A surface that mixes positive and negative charges with nonpolar side chains poses an awkward problem: a binder must cover the nonpolar parts while compensating every charge that it pulls away from water. The site considered here, on the uncharacterized protein At4g17700 from Arabidopsis thaliana, was of this kind, and the binder was an antibody Fv.

Target sequence: MEEYEFLVRVREAGGFDIEHLMDTKPSSCVIGCREFDNNDDYNAHIVLFARMGIHKYNMIQGTNLQLSCVEKYNYRSPRVYSAFYITLIAKDPDACNSLVTFQTRVVEEGFNMTKLSCNIARPKPGPQENAALPRHSVDLEPVDVFYKGSLPEWPPEDAFNDNI

Starting design: VH: EVQLVESGGGVVQPGRSLRLSCSASGFTFSDYAMSWVRQAPGKGLEWVAYISYDGSNTYYPDSVKGRFTISRDNSKNTLFLQMDSLRPEDTGVYFCAREWDYEYFDYWGQGTPVTVSS VL: DIQMTQSPSSLSASVGDRVTITCRASQGIYDYLTWYQQTPGKAPKLLIYDASNLQTGVPSRFSGSGSGTDYTFTISSLQPEDIATYYCQQWYNLPYTFGQGTKLQIT

Computed backbone of the complex, before any changes:
């Protein structure tokens, strides 16, 4: 399978649930699937990205979802950026601590300028079953904050409006 | 500062060949996929070739497949487009463009004009 | 191939006006859409990627929105330097395809 043809299949699946495609992945394709492992040194970055997505959703929707755990993530790292598709479980204190499966996409740009942006942040579409839906919740503007050696904080309300 | 400078355009008769070059500077050329995009006089944009960062993958639209060949020399920071069996409808300005790997074009050259006429 | 249809093909407006350009894809493209500005005699310049994200250094008067097959590009308050032709491009699938362009002029 050509690399581009594989990427189209990933795009059709929405990027979050692609494990069934991985046996057809071309060796040239820089896509990985990971179950989340608390002992992985990269865990702090993935948790940060998950919190960014939840925070962005909360600010746009007026909700108070809280990160419960990261379930899995997929990434694509062509040499000049990395995109992370993170599936996590959020808790809703305003709905009797009910659990919701949540999806967020975070991009890290890195050619002499590191920039984080979140362009998907939403409860998993459908009745919490595996439905692939187009992105729609945060397509306005990215979160334009750099983090500095500790977990970065989400910026004030003006940054919240960039992707609504 | 990212710079892309095309050269090699000119006026040729139908059926002849041209080779375009694009000189890249201000970034690590071997990390980026590249494309050629053309624009006929007074018309819109048309993508005509893609090459991956290491040259291992190339793609073309049907309008030029079999006639155009994209290549790169990463040691010289240079992208090429070999255009064979040229037709009048290939007339236009040819831009090289830097890609976000199968995505969109973030930097474009100034373009080099190609005219195919009798 | 995915056909991209821009509307209108040309547009005249006054400084300070709100300008809206639409782009329709022949199938869903899942926000894999980019907007470019091309001033006369120059190369295209990236303005908006992923349908709604502004490229670094692009003024905030530019915005993009939409989903599925229907996408919109907006200039909130037109400036004289915005005279250009604007193109949408899908990158959901090869071949990459562009809209026909919208030529914007100042009255």
């Amino acid at each position: 399978m050509e690399e581009y043809e594989f990427l189209v299949r990933v795009r059709e699946a929405g990027g979050f649930d692609i494990e069934h495609l991985m046996d057809t992945k071309p060796s040239s394709c820089v896509i990985g699937c990971r179950e989340f492992d608390n002992n992985d040194d990269y865990n702090a970055h993935i948790v940060l990205f998950a919190r960014m997505g939840i925070h962005k959703y909360n600010m746009i929707q007026g909700t108070n979802l809280q990160l419960s755990c990261v379930e899995k993530y997929n990434y694509r790292s062509p040499r000049v950026y990395s995109a992370f598709y993170i599936t996590l479980i959020a808790k809703d204190p305003d709905a009797c601590n009910s659990l919701v499966t949540f999806q967020t996409r975070v991009v890290e740009e890195g050619f002499n300028m590191t920039k984080l942006s979140c362009n998907i942040a939403r409860p998993k579409p459908g009745p919490q079953e595996n439905a692939a839906l187009p992105r729609h919740s945060v397509d306005l503007e990215p979160v334009d904050v750099f983090y500095k050696g500790s977990l970065p904080e989400w910026p004030p309300e003006d940054a919240f409006n960039d992707n609504i | 500062e990212v710079q892309l400078v095309e050269s090699g355009g000119g006026v040729v008769q139908p059926g002849r060949s041209l080779r375009l070059s694009c000189s890249a500077s201000g970034f690590t050329f071997s990390d980026y996929a590249m494309s050629w995009v053309r624009q006929a006089p007074g018309k819109g944009l048309e993508w005509v070739a893609y090459i991956s960062y290491d040259g291992s993958n190339t793609y073309y639209p049907d309008s030029v497949k079999g006639r155009f060949t994209i290549s790169r020399d990463n040691s010289k920071n240079t992208l090429f487009l070999q255009m064979d069996s040229l037709r009048p409808e290939d007339t236009g300005v040819y831009f090289c463009a830097r890609e976000w790997d199968y995505e969109y074009f973030d930097y474009w050259g100034q373009g080099t004009p190609v005219t195919v006429s009798s | 191939d995915i056909q991209m249809t821009q509307s209108p093909s040309s547009l005249s407006a006054s400084v300070g006006d709100r300008v809206t350009i639409t782009c329709r894809a022949s199938q869903g493209i899942y926000d894999y859409l980019t907007w470019y500005q091309q001033t006369p005699g120059k190369a295209p310049k990236l303005l908006i990627y992923d349908a709604s994200n502004l490229q670094t250094g692009v003024p905030s008067r530019f915005s993009g929105s939409g989903s599925g097959t229907d996408y919109t590009f907006t200039i909130s308050s037109l400036q004289p330097e915005d005279i250009a032709t604007y193109y949408c491009q899908q990158w959901y699938n090869l071949p990459y395809t562009f809209g026909q362009g919208t030529k914007l002029q100042i009255t």

All structures and binding outcomes were predictions drawn from modelled interfaces, and none was measured. The prefixes H: and L: mark the binder's heavy and light chains, and unprefixed residues belong to the target. Numbering is sequential along each chain and follows no antibody convention.

In the starting design, the first running best, H:Y59, H:Y102 and the light chain met the target stretch from E2 to E12. The heavy-chain loops also reached R76 through Y81, and E109.

## Variant 1: L:S52->A and L:N93->M

Assuming the binder acquired L:S52->A and L:N93->M, the complex was predicted to be about as stable as before. Position L:52 made no steady contact with either side chain. In CDR-L3, methionine lay against V8 as asparagine had, but the backbone hydrogen bond to Y4 disappeared. The binder shifted, bringing L:L54 onto D144 while H:Y59 left Y4, so gains may have offset losses. Neither substitution was kept.

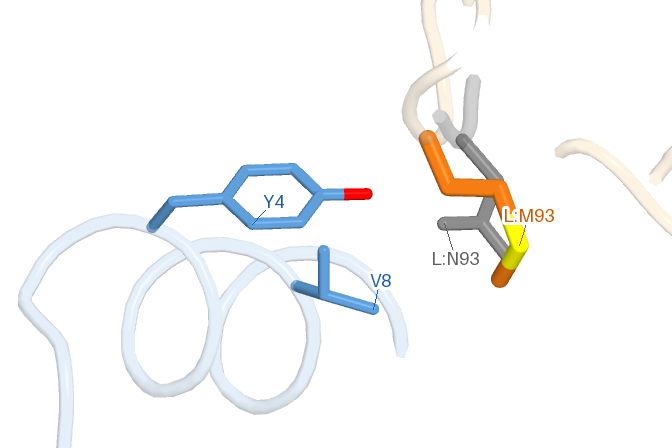
L:N93->M is shown with Y4 and V8, the old side chain in gray, the new one in orange and target residues in blue. Throughout, dashed lines are the polar contacts of just the one model drawn; the discussion ignores those that don't recur across predictions.

## Variant 2: H:T28->D, H:Y59->K and H:W100->V

The variant with H:T28->D, H:Y59->K and H:W100->V was expected to bind less avidly than the running best. In CDR-H2, H:Y59 had hydrogen-bonded to E2 and rested on Y4, whereas lysine offered only a salt bridge to E2. In CDR-H3, valine retained tryptophan's contact with Y81 but lost E109. Position H:28 remained out of contact, and the binder moved. Removing large side chains may have cost useful packing, although no substitution was tested alone. All were discarded.

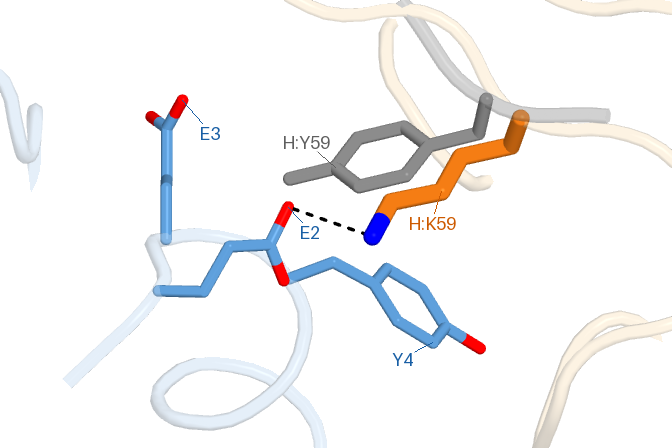
H:Y59->K is shown with target residues E2, E3 and Y4.

## Variant 3: H:Y104->W and L:W91->Y

From H:Y104->W and L:W91->Y, no effect on affinity was expected. Neither ring at H:104, in CDR-H3, steadily touched the target. The smaller ring at L:91, in CDR-L3, stopped packing against R11, but the backbone hydrogen bond survived. As the binder shifted, H:E103 formed a salt bridge with R11, perhaps in compensation. The starting design remained the running best.

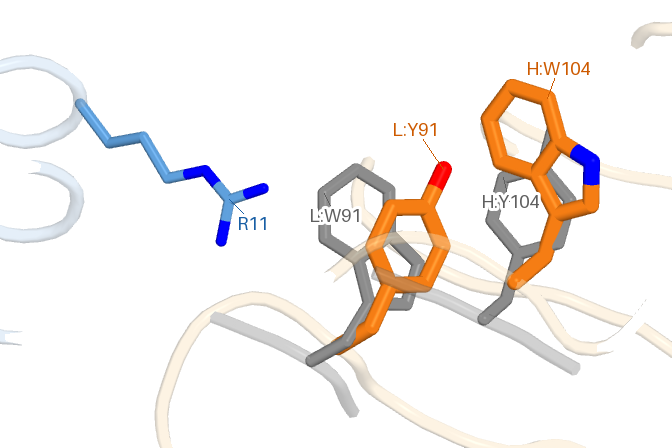
L:W91->Y and H:Y104->W are shown with target residue R11.

## Variant 4: Substitutions across four loops

Following H:S52->K, H:Y104->W, L:N53->T, L:Q55->E and L:W91->Y, the complex was predicted to be more stable. Serine at H:52, in CDR-H2, had made no steady contact, but the longer, positive lysine formed a salt bridge with E3. L:T53 lost asparagine's faint contact with N119, H:W104 and L:E55 stayed clear of the target, and L:Y91 again kept only its backbone bond to R11. The binder resettled, pairing H:E103 with R11 and L:D50 with R135 while losing the backbone bond from L:L94 to Y4.

Since the aromatic exchanges together had been neutral in variant 3, the new charge pairs at E3 and R135 were a plausible explanation, though no single cause was isolated. All five substitutions entered the running best.

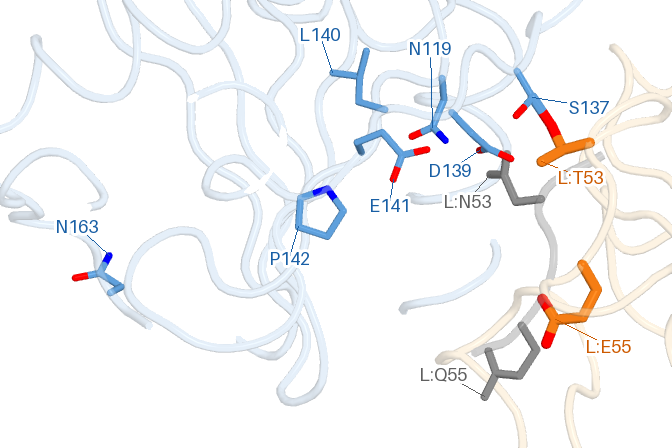
L:N53->T and L:Q55->E are shown with target residues including N119, S137, D139 and L140.

## Variant 5: H:N57->R

H:N57->R was evaluated next, and the result was a looser predicted binder than the running best. This CDR-H2 asparagine had only grazed E2 and E3, and arginine formed a salt bridge with E2. The binder shifted, gaining packing on F111, E3 and V80 but separating L:D50 from R135. These contacts did not clearly explain the decline, and a new salt bridge was evidently no guarantee of improvement. The substitution was dropped.

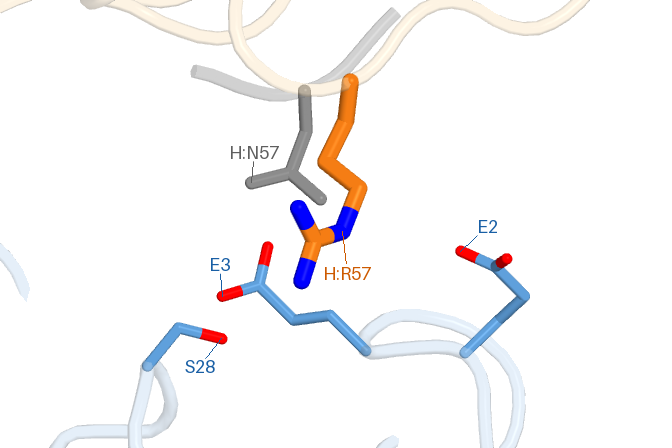
H:N57->R is shown with target residues E2, E3 and S28.

## Variant 6: L:T53->N and L:Y96->W

The binder bearing L:T53->N and L:Y96->W was modelled as engaging the target less tightly than the running best. The restored CDR-L2 asparagine brushed N119 and L140, while L:96, in CDR-L3, had no steady contact before or after. Elsewhere, L:Y92 gained a hydrogen bond and packing with E12, and H:E103 lost its salt bridge to R76. The cause may have been indirect and could not be assigned to either substitution. Both were set aside.

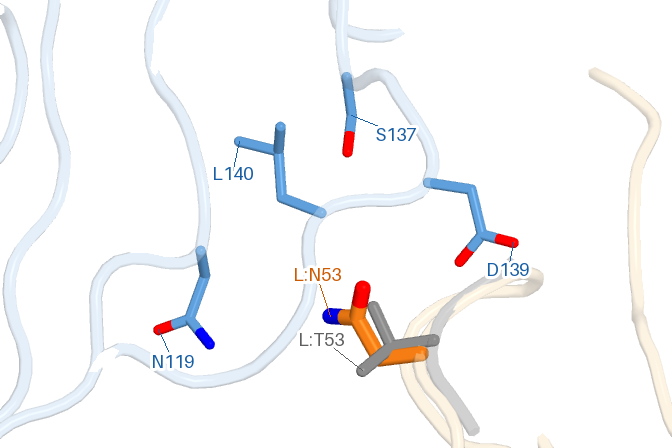
L:T53->N is shown with target residues N119, S137, D139 and L140.

## Variant 7: L:Y32->Q

Assuming the binder acquired L:Y32->Q, the complex was expected to be less stable. This CDR-L1 tyrosine had lain against R11 and R135. Glutamine still packed against R11 and added a hydrogen bond to it, but lost R135, which also parted from L:D50. New light-chain contacts with E12 did not make up the difference. An aromatic ring offers arginine a broad, flat surface, and a flexible amide probably could not replace it here. Tyrosine was retained.

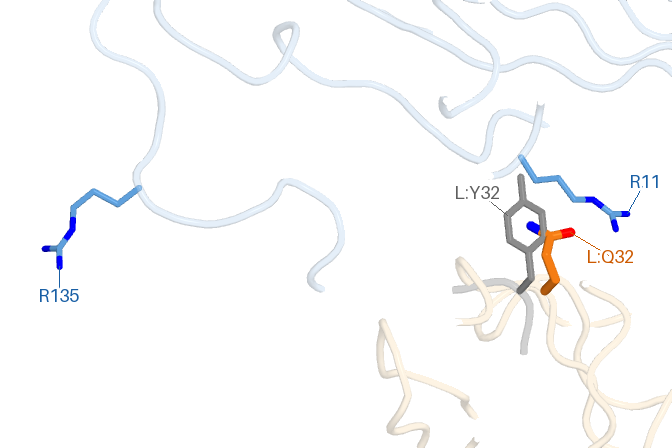
L:Y32->Q is shown with target residues R11 and R135.

## Variant 8: H:N57->R, H:P61->A and L:T53->N

The variant with H:N57->R, H:P61->A and L:T53->N was predicted to bind about as well as the running best. This time H:R57 hydrogen-bonded to S28. Framework position H:61 made no steady contact, and L:N53 skimmed N119, V138 and L140. The salt bridge from L:D50 to R135 broke again, so its loss did not always bring a penalty. New packing of L:Y30 against E12 and L133 may have compensated. Nothing was carried forward.

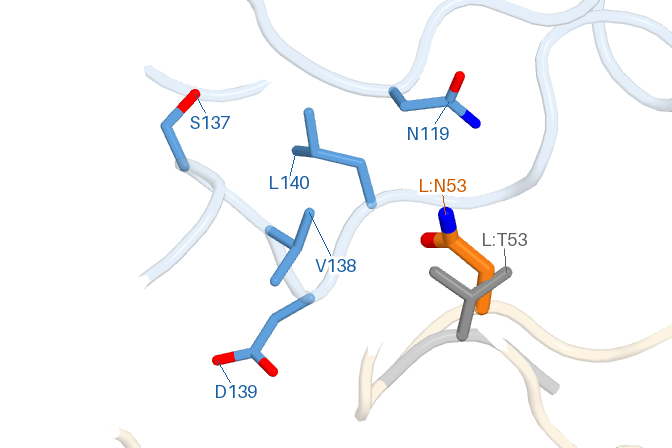
L:T53->N is shown with target residues N119 and S137 through L140.

## Variant 9: H:Y32->W

The predicted effect of H:Y32->W on affinity was slightly beneficial. Both rings at this CDR-H1 position rested on V80, and after the substitution H:W100 reached V80 too. Tryptophan's larger surface probably helped to enclose this nonpolar side chain, a modest change consistent with a modest gain. The variant became the running best.

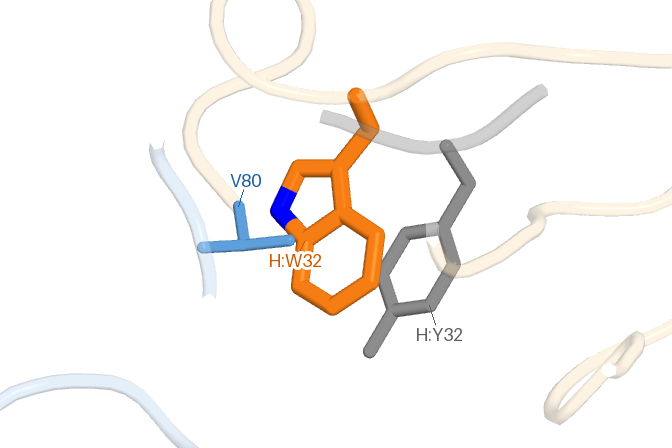
H:Y32->W is shown with target residue V80.

## Variant 10: H:T58->K, H:W100->R and L:D31->S

Following H:T58->K, H:W100->R and L:D31->S, the modelled complex was about equally stable. Arginine, with its long stem and charged tip, preserved tryptophan's packing on V80 and Y81 and turned the E109 contact into a salt bridge. In CDR-L1, L:S31 settled against R135, which aspartate had only grazed, while H:58 stayed out of contact. The binder shifted and L:Y30 gained contacts, but H:E103 lost its salt bridges to R11 and R76. The changes apparently balanced, and the variant was not adopted.

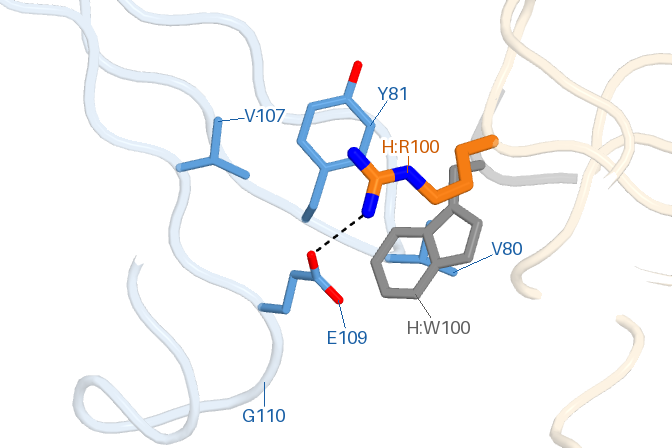
H:W100->R is shown with target residues including V80, Y81 and E109.

## Variant 11: H:D54->E and H:T58->K

When H:D54->E and H:T58->K were evaluated, the result was predicted to bind as tightly as the running best. Aspartate at H:54, in CDR-H2, had lacked a steady partner. Glutamate, longer by a methylene group, lay against R79 and formed a salt bridge, while H:K58 again made no steady contact. H:S30 gained a backbone hydrogen bond to R79, but H:K52 lost its bond to the S28 backbone and H:Y59 its packing on E2, possibly cancelling the gains. The running best stood.

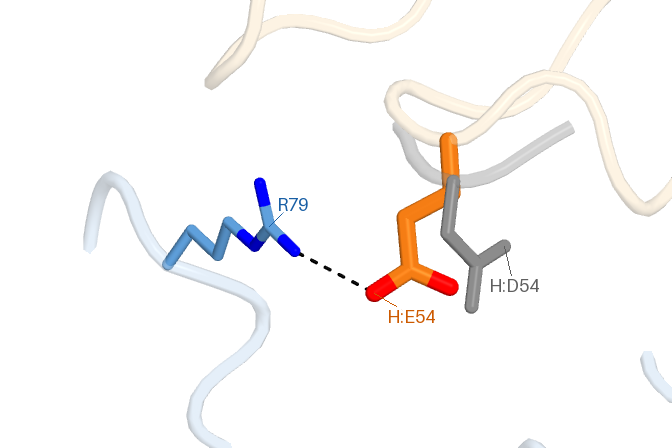
H:D54->E is shown with target residue R79.

## Variant 12: H:D54->E

The binder bearing H:D54->E alone was expected to engage the target about as tightly as the running best. Here glutamate, like aspartate, found no steady partner, which suggested that its salt bridge to R79 was not dependable. H:S30 again gained its bond to R79, and H:K52 again lost its bond to S28. The variant was not kept.

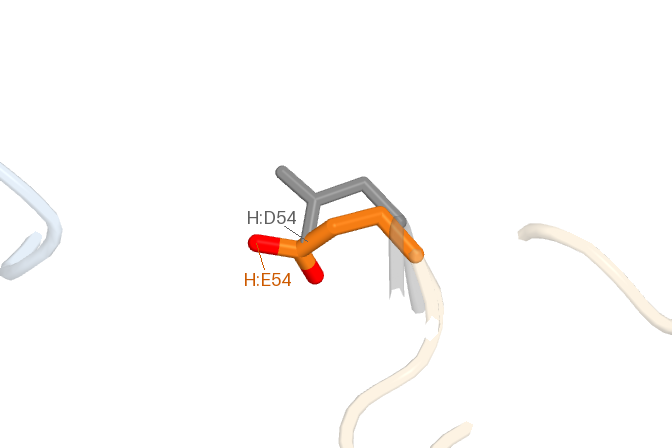
H:D54->E is shown with no target residue near enough to be drawn.

## Variant 13: L:D31->N

For L:D31->N, no effect on affinity was predicted. The neutral amide exchanged aspartate's marginal contact with R135 for packing against K148 and a hydrogen bond to its backbone. CDR-L2 gained packing on N119 and S150, but L:E55 approached E109, and repulsion between these acids may have offset the additions. The running best was unchanged.

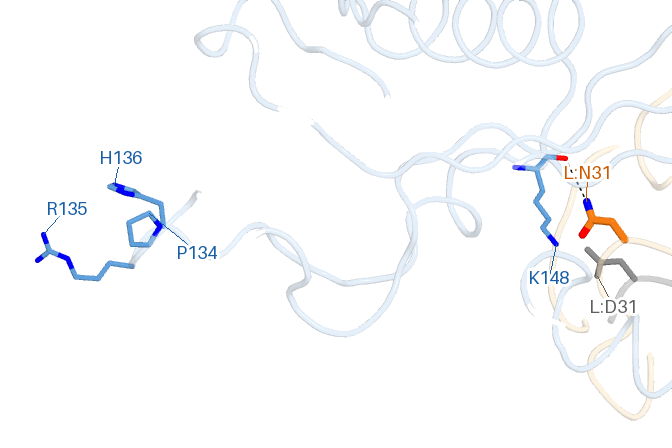
L:D31->N is shown with target residues P134, R135, H136 and K148.

## Variant 14: H:D31->E, H:D54->E, H:W100->R and L:D31->N

Following H:D31->E, H:D54->E, H:W100->R and L:D31->N, the complex was predicted to be more stable. H:R100 again combined packing on V80 and Y81 with a salt bridge to E109. In CDR-H1, H:E31 lay against R79 without aspartate's salt bridge. H:E54 only brushed R79, and L:N31 skimmed A132 through R135. H:E103 lost its salt bridges to R11 and R76, and H:K52 its bond to S28.

The contacts did not readily explain the gain. Only H:D31->E was new, and the others had appeared in neutral variants, so either that substitution or the combination could have been responsible. All four were kept.

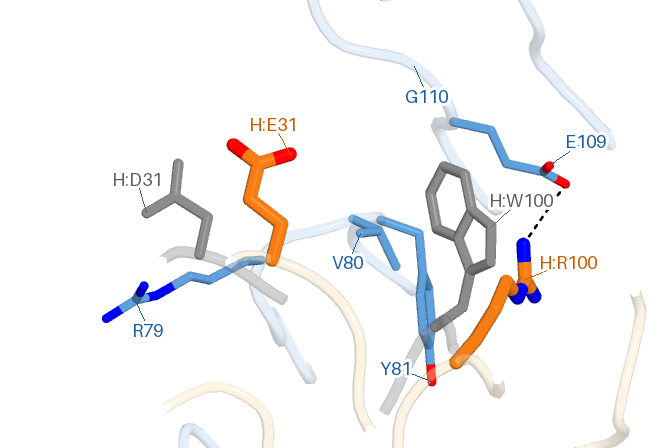
H:W100->R and H:D31->E are shown with target residues R79, V80, Y81, E109 and G110.

## The resulting design

Variant 14, which also carried the substitutions of variants 4 and 9, was the best overall. Its predicted binding was far better than that of the starting design, although its interface was modelled with only moderate confidence.

Final design: VH: EVQLVESGGGVVQPGRSLRLSCSASGFTFSEWAMSWVRQAPGKGLEWVAYIKYEGSNTYYPDSVKGRFTISRDNSKNTLFLQMDSLRPEDTGVYFCARERDYEWFDYWGQGTPVTVSS VL: DIQMTQSPSSLSASVGDRVTITCRASQGIYNYLTWYQQTPGKAPKLLIYDASTLETGVPSRFSGSGSGTDYTFTISSLQPEDIATYYCQQYYNLPYTFGQGTKLQIT

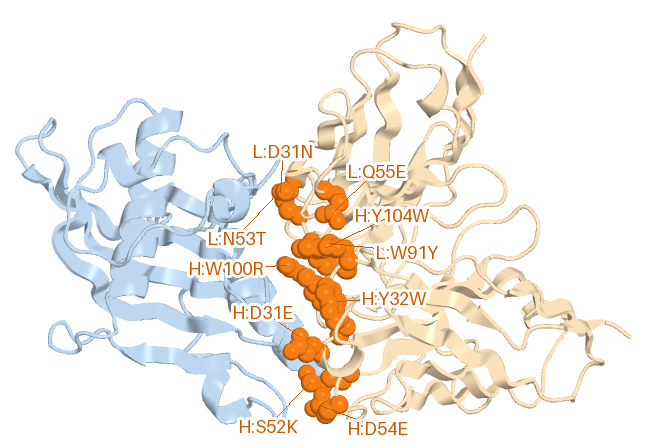
The whole final complex is shown with the target in pale blue, the binder in pale orange and side chains that differ from the start as orange spheres.

The predictions favored aromatic surfaces bordered by complementary charges. H:Y59, H:Y102 and L:Y92 covered the stretch from E2 to R11, H:Y53 met R79, and H:D101 paired with R76, although none was varied alone. Single substitutions gave the clearest guidance: tyrosine was preferred to glutamine at L:32, against R11 and R135, and tryptophan was slightly preferred to tyrosine at H:32, against V80. Long positive side chains facing acids, H:K52 at E3 and H:R100 at E109, were favored only as members of groups, as was H:E31 beside R79.

The predictions argued against removing the ring at L:32, giving up the large side chains at H:59 and H:100 together, introducing H:R57 alone, or combining L:N53 with L:W96. They favored preserving the packing around R11, V80 and R135, and judging each added salt bridge by what happened across the rest of the interface.